User: A tyrosine on a loop of my target meets the heavy chain of an antibody Fv. The target is an HTH iclR-type domain-containing protein from the Asgard group.

Target: MDEKKEKNNDELSDMLPTEVMERINLGVVGVSLSMYEEGMTLDELAEVTGIKHDSVKKCLNYLINNRMVKQISVKNTYKVVNFKKMLTLLIELGLIFPISEFKKQPKD

Starting Fv: VH: QVQLQQWGAGLLKPSETLSLTCAVYGGSISGNLWSWIRQPPGKGLEWIGEILSSGRFNYNPSLKSRVTMSVDTSKNQFSLKVSSVTAADTAVYFCARFDRKKGAIDVWGKGTTVTVSS VL: QSVLTQPPSASGTPGQRVSISCSGSSSNYFFPFVWWYQQLPGTAPKLLIFFNKKRPSGVPDRFSGSKSGTSASLAISGLRSEDEADYYCAAVDFSILGRVFGTGTKVTVL

Predicted complex (target, then binder):
């Protein structure tokens, strides 16, 4: 019955455990939102990422609570307000890498 | 399934504005992310930018001062403008659709050759 | 302009294995997924690999992708003459908040 806008990134979610997927979803939402200066709505984020609305909302709540994202005066529009903190989060989650740390990641 | 057909003027003089249009067949432009990519002769691919049907956009920082994208949902079309062209803008220009399941640009138009005379 | 470096060329005889590397600039941060595109002469690019190693429907399993840390690789096993094309990696560069293509690799079948 409820098939409308609910989307997962089916190709990726089928490959990974749930807790790893939650970290990847947070990173994907964070990166996607960072790419749009004017911000995005929850519906737009769900459509671009292919992540379920509830999961996107969980990601947004986390990012807002940690002061990386703010909901602006237009309803359901979210905007990154601290790019440095967002970058730090993504590095800590292992979701982006500086090239200078190449020696720390062996061939496996 | 989804097919893209693109057109626009192929020969420009310096300082003119490049204008290209891409029509979407076999699917809706609404609720999707649409891209433009270019390729100078004998060179690699360069992402120009992308636009959602809502009008939200993201442009390559190296081009963004000259780039404007738009969506016409009534015609199921999206477009690219590049102002103040020079010979460096000579390229094949592709329109494309972002495939959310693959996280990637997957459906490409056939390309439009744009030549800027010197 | 491009921040993803690939070897400019690679070659092999039919049946051989060819590998193409893709690596980012030392000063840039990349989202950890890489995509690969094949561009046959005179045509638009075609998606070959997504999310480092997944193949779209219709792409033969002799094309494989891998990623270790910040370096990615495309391998073509059982090289065929129809594999003669340009190959591009792609990624999301968080340092510029944009999508980038690699410098491209021309594969020649000898």
């Amino acid at each position: 019955m409820d098939e409308k806008k609910e989307k997962n990134n089916d190709e990726l979610s089928d490959m990974l455990p749930t807790e790893v997927m939650e970290r990847i979803n947070l990173g994907v939402v964070g990166v996607s939102l960072s790419m749009y200066e004017e911000g995005m709505t929850l519906d737009e984020l769900a459509e671009v990422t292919g992540i379920k609305h509830d999961s996107v909302k969980k990601c947004l709540n986390y990012l807002i609570n940690n002061r990386m994202v703010k909901q602006i005066s237009v309803k359901n529009t979210y905007k990154v307000v601290n790019f440095k903190k967002m970058l730090t989060l993504l590095i800590e989650l292992g979701l982006i890498f500086p090239i200078s740390e190449f020696k720390k990641q062996p061939k496996d | 399934q989804v097919q893209l057909q693109q057109w626009g003027a192929g020969l420009l003089k310096p300082s003119e504005t490049l204008s290209l249009t891409c029509a979407v067949y076999g699917g809706s432009i609404s609720g999707n992310l649409w891209s433009w990519i270019r390729q100078p002769p004998g060179k690699g691919l360069e992402w120009i930018g992308e636009i959602l049907s809502s009008g939200r956009f993201n442009y390559n920082p190296s081009l963004k001062s000259r780039v404007t994208m738009s969506v016409d949902t009534s015609k199921n079309q999206f477009s690219l403008k590049v102002s103040s062209v020079t010979a460096a803008d000579t390229a094949v220009y592709f329109c494309a659709r972002f495939d959310r399941k693959k996280g990637a640009i997957d459906v490409w138009g056939k390309g439009t050759t744009v030549t800027v005379s010197s | 302009q491009s921040v993803l470096t690939q070897p400019p060329s690679a070659s092999g005889t039919p049946g051989q294995r060819v590998s193409i590397s893709c690596s980012g600039s030392s000063s840039n941060y990349f989202f950890p997924f890489v995509w690969w595109y094949q561009q046959l002469p005179g045509t638009a690019p075609k998606l070959l690999i997504f999310f480092n190693k997944k193949r779209p429907s219709g792409v033969p399993d002799r094309f494989s992708g891998s990623k270790s840390g910040t370096s990615a690789s495309l391998a073509i096993s059982g090289l065929r003459s129809e594999d003669e094309a340009d190959y591009y990696c792609a990624a999301v560069d968080f340092s510029i908040l944009g999508r980038v293509f690699g410098t491209g690799t021309k594969v020649t079948v000898l």

What surrounds that tyrosine?

Expert: Target Y36 hydrogen-bonds to heavy E50 and lies against heavy L52 and N58, numbering each chain sequentially. The light chain covers a largely hydrophobic patch. All structures and binding changes here are computed, not measured.

User: How does a candidate with heavy R56K and light P32N bind compared with the start?

Expert: It is predicted to bind far more tightly and becomes the reference, the design that further mutations build on. In CDR-H2, lysine keeps arginine's salt bridge to target E44 and hydrogen bond to the G39 backbone, but loses M40. In CDR-L1, asparagine retains proline's contacts with target L95 and F97 and adds hydrogen bonds to the G94 and L95 backbones. Unlike proline, it has NH groups to offer that loop, though neither mutation can be credited alone.

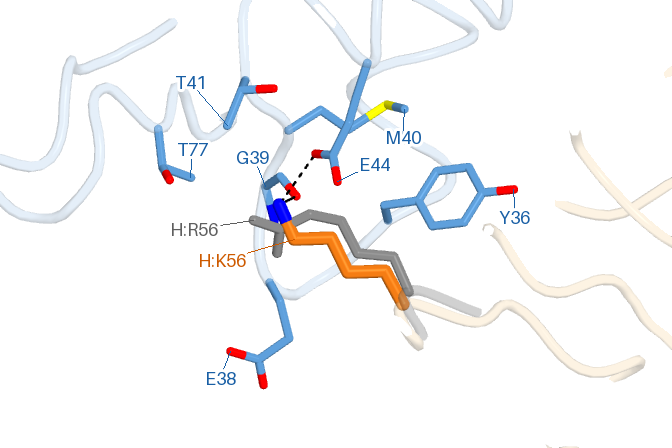
Heavy R56K near target G39 and E44, with the old side chain gray, the new one orange and target residues blue. These views use one predicted model apiece and draw its polar contacts as dashes; the text counts only contacts that most of the models share.

User: Is heavy K56S predicted to bind more strongly?

Expert: No, it appears to bind more weakly, so lysine stays. Serine hydrogen-bonds to target E44 but gives up the salt bridge and the bond to G39, suggesting that charge and reach matter.

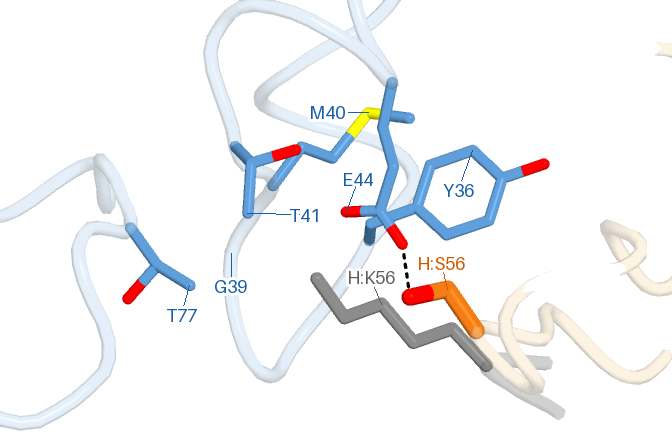
Heavy K56S near target G39 and E44.

User: What would you expect from light F30H?

Expert: Expect much weaker binding, so the reference stands. This CDR-L1 phenylalanine rests against target F97, and their backbones share a hydrogen bond. The more polar histidine may suit that neighbour poorly, but the candidate has no reliable modelled placement to check.

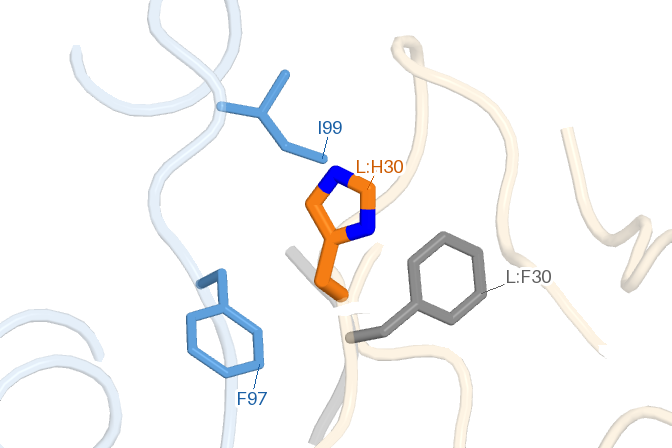
Light F30H near target F97 and I99.

User: Evaluate heavy R100K: better binder, worse binder, or equivalent?

Expert: A better binder, by prediction, and the new reference. Both side chains reach from CDR-H3 to target E47 and G50, and both are positive, so the contacts leave the gain unexplained.

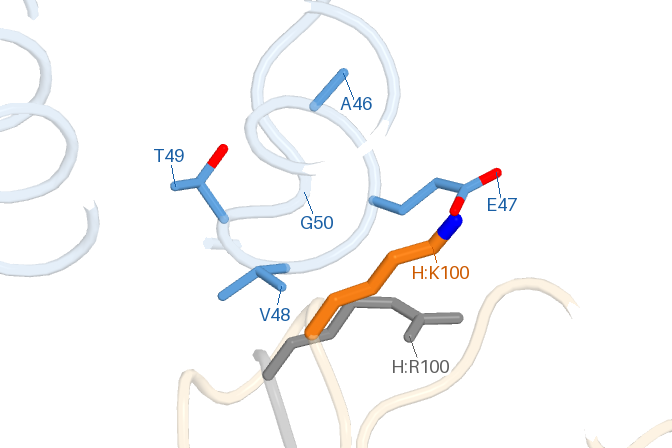
Heavy R100K near target E47 and G50.

User: If we make light F30D, do we lose affinity?

Expert: Yes, predicted affinity falls sharply, and phenylalanine stays. Aspartate puts a charge where a ring meets target F97, which is plausibly costly to bury. Its own contacts are too uncertain to describe.

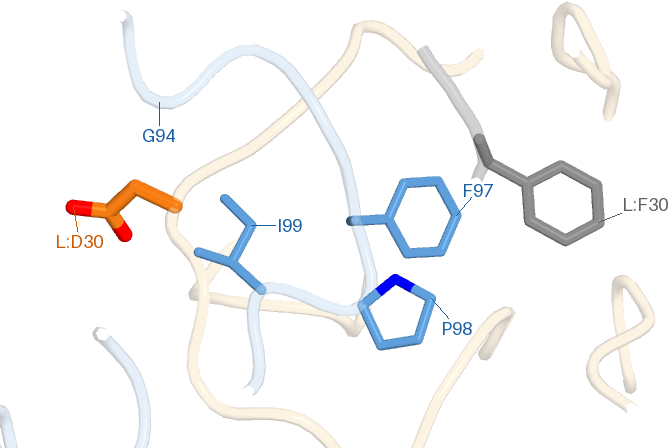
Light F30D, laid onto the reference's pose, near target F97, P98 and I99.

User: Describe how light F31M binds compared with the reference.

Expert: It is predicted to bind about as well and is not carried forward. This CDR-L1 phenylalanine touches target G27, V28, V31 and L95, while methionine keeps only target V31. The ring's broader coverage seems dispensable.

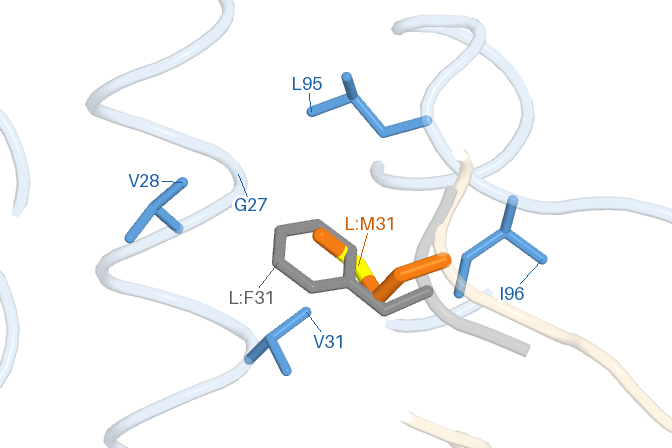
Light F31M near target V28, V31 and L95.

User: Is light F94Q predicted to bind more strongly?

Expert: No, it appears weaker, so the reference holds. The CDR-L3 phenylalanine sits against target V31, S34, M86, L87 and L90, all in helices. Glutamine hydrogen-bonds to S34 and loses M86. A polar bond probably cannot repay the loss of a ring on so greasy a surface.

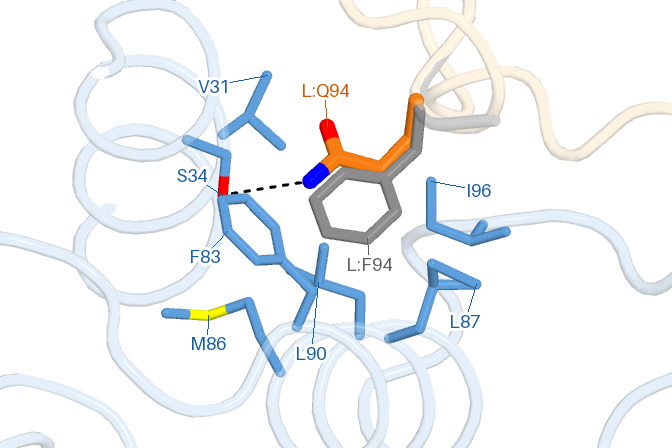
Light F94Q near target S34, M86, L87 and L90.

User: What would you expect from heavy K56I together with light F30Y?

Expert: Expect much weaker binding, and neither is kept. Isoleucine cannot form lysine's salt bridge to target E44, and tyrosine adds a hydroxyl to the ring beside target F97. No dependable complex emerges, and either mutation or both could be responsible.

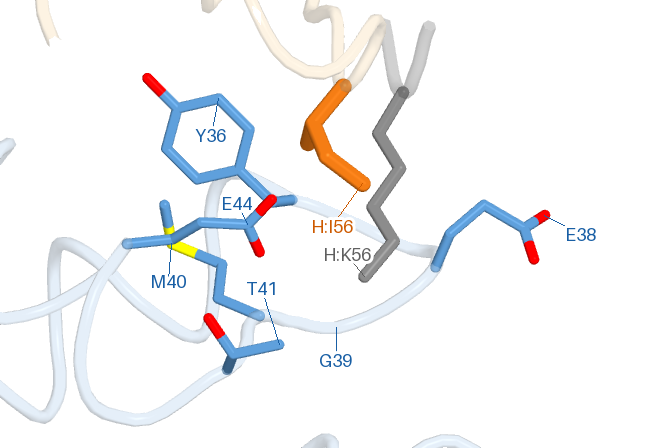
Heavy K56I near target G39 and E44.

User: Is light K53S better, worse, or equivalent?

Expert: Equivalent in the prediction, leaving the reference unchanged. Neither lysine nor serine makes lasting contact with the target from this CDR-L2 position.

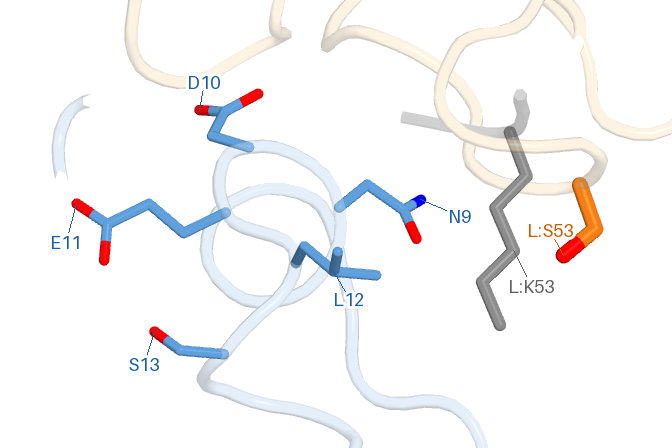
Light K53S near target D10, E11 and L12.

User: Does light F31Y cost us affinity?

Expert: Yes, computed affinity falls, so it is set aside. Tyrosine keeps phenylalanine's contacts with target V31 and L95 but loses G27 and V28. Methionine loses those too without penalty, so the likelier cause is the hydroxyl's bulk or polarity in a nonpolar spot.

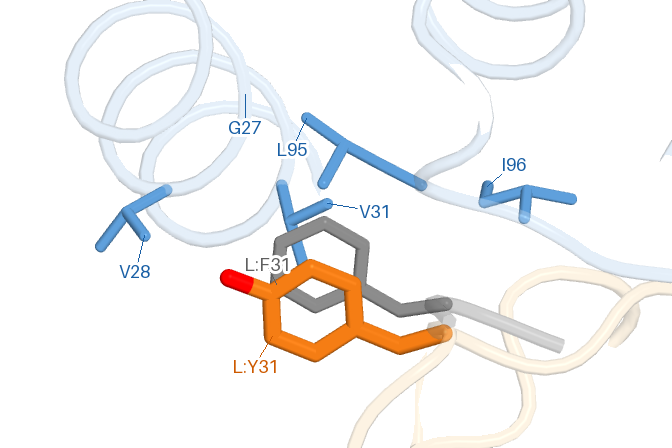
Light F31Y near target V28, V31 and L95.

User: How does light R99W compare with the reference?

Expert: It is predicted to bind more weakly, and arginine stays. That CDR-L3 arginine lies against target M35, which tryptophan only grazes. A flexible chain may follow the methionine better than a rigid ring can.

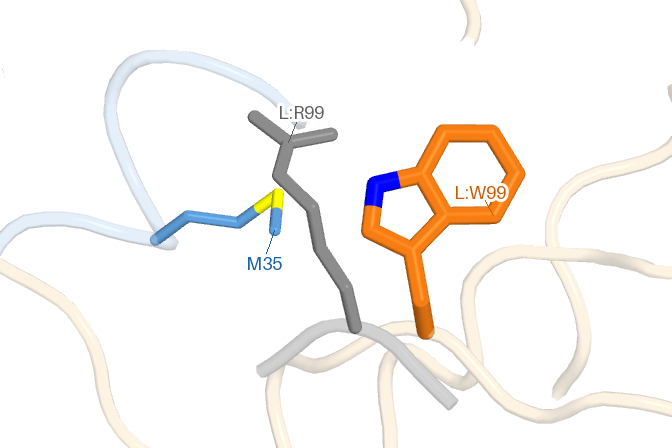
Light R99W near target M35.

User: With heavy K100 now in place, is heavy K56S predicted to bind more strongly?

Expert: No, it again appears weaker and is dropped. Serine touches target Y36 and hydrogen-bonds to E44, but this apparently cannot replace lysine's salt bridge and its bond to the target G39 backbone.

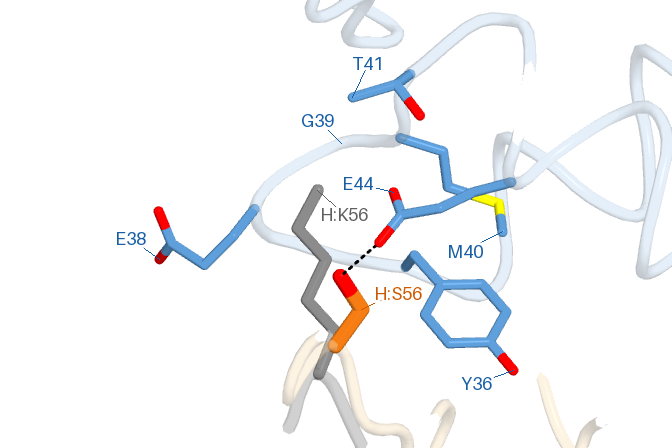
Heavy K56S near target Y36, G39 and E44.

User: What should I expect from light K53Y with light R55Y?

Expert: Expect roughly unchanged binding, so the reference remains. Neither original CDR-L2 residue engages the target steadily, nor does light Y53. Light Y55 reaches target K5 and light K54 picks up target L12, with no evident net benefit.

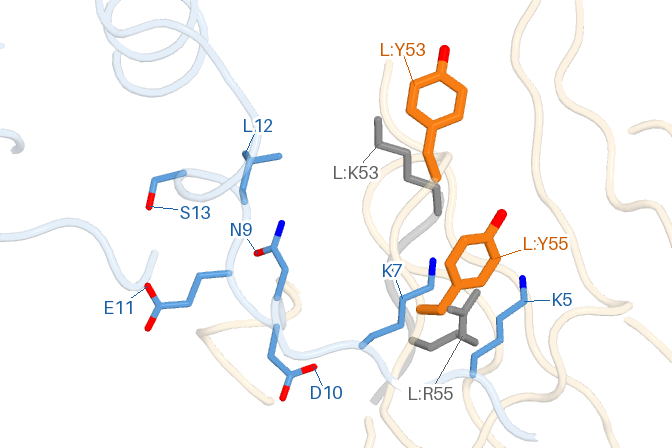
Light R55Y and K53Y near target K5, E11 and L12.

User: Evaluate light F31V: better, worse, or equivalent?

Expert: A better predicted binder, which becomes the reference. Valine keeps target V31 and exchanges G27, V28 and L95 for I96. Light Y29 gains target I99, while light F30 loses its packing and backbone bond with target F97. Given methionine's tie and tyrosine's loss, a compact hydrophobic residue may let this loop settle more favorably.

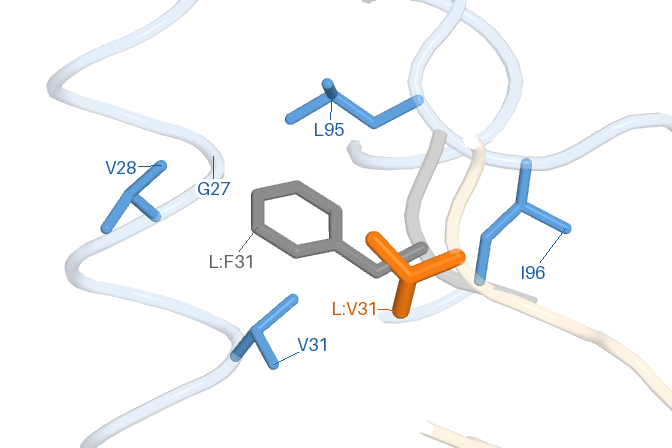
Light F31V near target V31, L95 and I96.

User: If we make light Y29M and light F51L, do we lose affinity?

Expert: Yes, predicted affinity drops steeply, and both are discarded. In CDR-L1, methionine keeps tyrosine's contacts with target L87, I96 and I99 but loses P98. At light 51 in CDR-L2, neither residue holds a stable contact. Losing a ring against proline is a plausible cause, but the paired mutations leave that unproven.

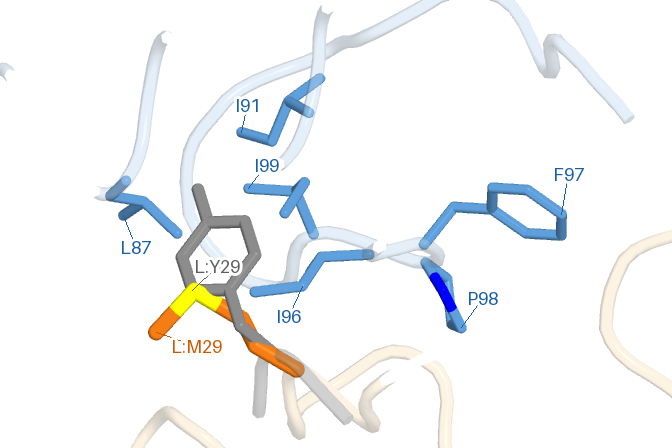
Light Y29M near target L87, I96, P98 and I99.

User: Describe how heavy N58Y binds relative to the reference.

Expert: It is predicted to bind far more weakly, so asparagine stays. This CDR-H2 residue hydrogen-bonds to the target M35 backbone and touches Y36. Tyrosine may be too large to do the same, although this candidate cannot be positioned with confidence.

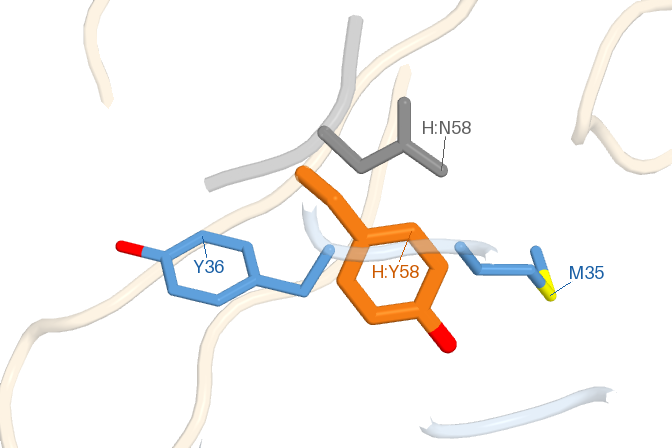
Heavy N58Y near target M35 and Y36.

User: Is light V92M predicted to bind more strongly?

Expert: No, it appears weaker, and valine stays. The CDR-L3 valine only brushes target V31 and M35, whereas methionine presses against both. Meanwhile light Y29, N32 and F94 lose target I99, I96 and M86 respectively, so the longer side chain may unsettle the surrounding fit.

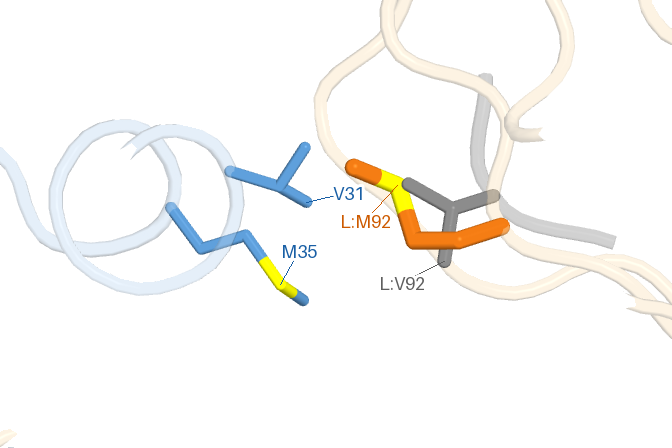
Light V92M near target V31 and M35.

User: Which candidate is best overall?

Expert: The one carrying heavy R56K and R100K with light F31V and P32N. It is predicted to bind far better than the start, with a confidently modelled interface.

Its sequence: VH: QVQLQQWGAGLLKPSETLSLTCAVYGGSISGNLWSWIRQPPGKGLEWIGEILSSGKFNYNPSLKSRVTMSVDTSKNQFSLKVSSVTAADTAVYFCARFDKKKGAIDVWGKGTTVTVSS VL: QSVLTQPPSASGTPGQRVSISCSGSSSNYFVNFVWWYQQLPGTAPKLLIFFNKKRPSGVPDRFSGSKSGTSASLAISGLRSEDEADYYCAAVDFSILGRVFGTGTKVTVL

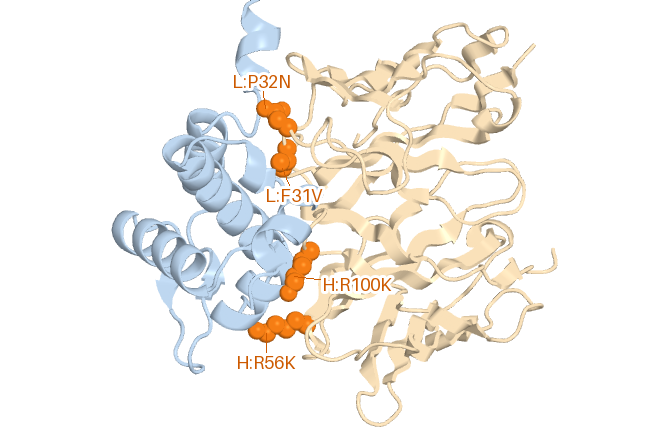
The whole final complex, with the target pale blue, the binder pale orange and side chains that differ from the start as orange spheres.

User: What does this target want from a binder?

Expert: On the heavy chain, the predictions favor well-placed polar groups: lysine at 56 for target E44 and the G39 backbone, asparagine at 58 for the target M35 backbone, and lysine over arginine at 100 beside target E47. Heavy E50 and S54 hydrogen-bond to target Y36 and E44 respectively, though no candidate varies them.

On the light chain, they favor hydrophobic residues of fitting size: phenylalanine at 94 against the target helices, valine at 31 and 92, and probably tyrosine at 29. Light F30 is preferred to histidine or aspartate, although those comparisons precede light F31V. Light R99 suits target M35, and light N32 bonds to the target backbone at G94 and L95, with its separate contribution unknown.

They disfavor serine at heavy 56, more polar replacements at light 30, 31 and 94, and added bulk at heavy 58 or light 92 and 99. Mutations at light 53 and 55 make little predicted difference.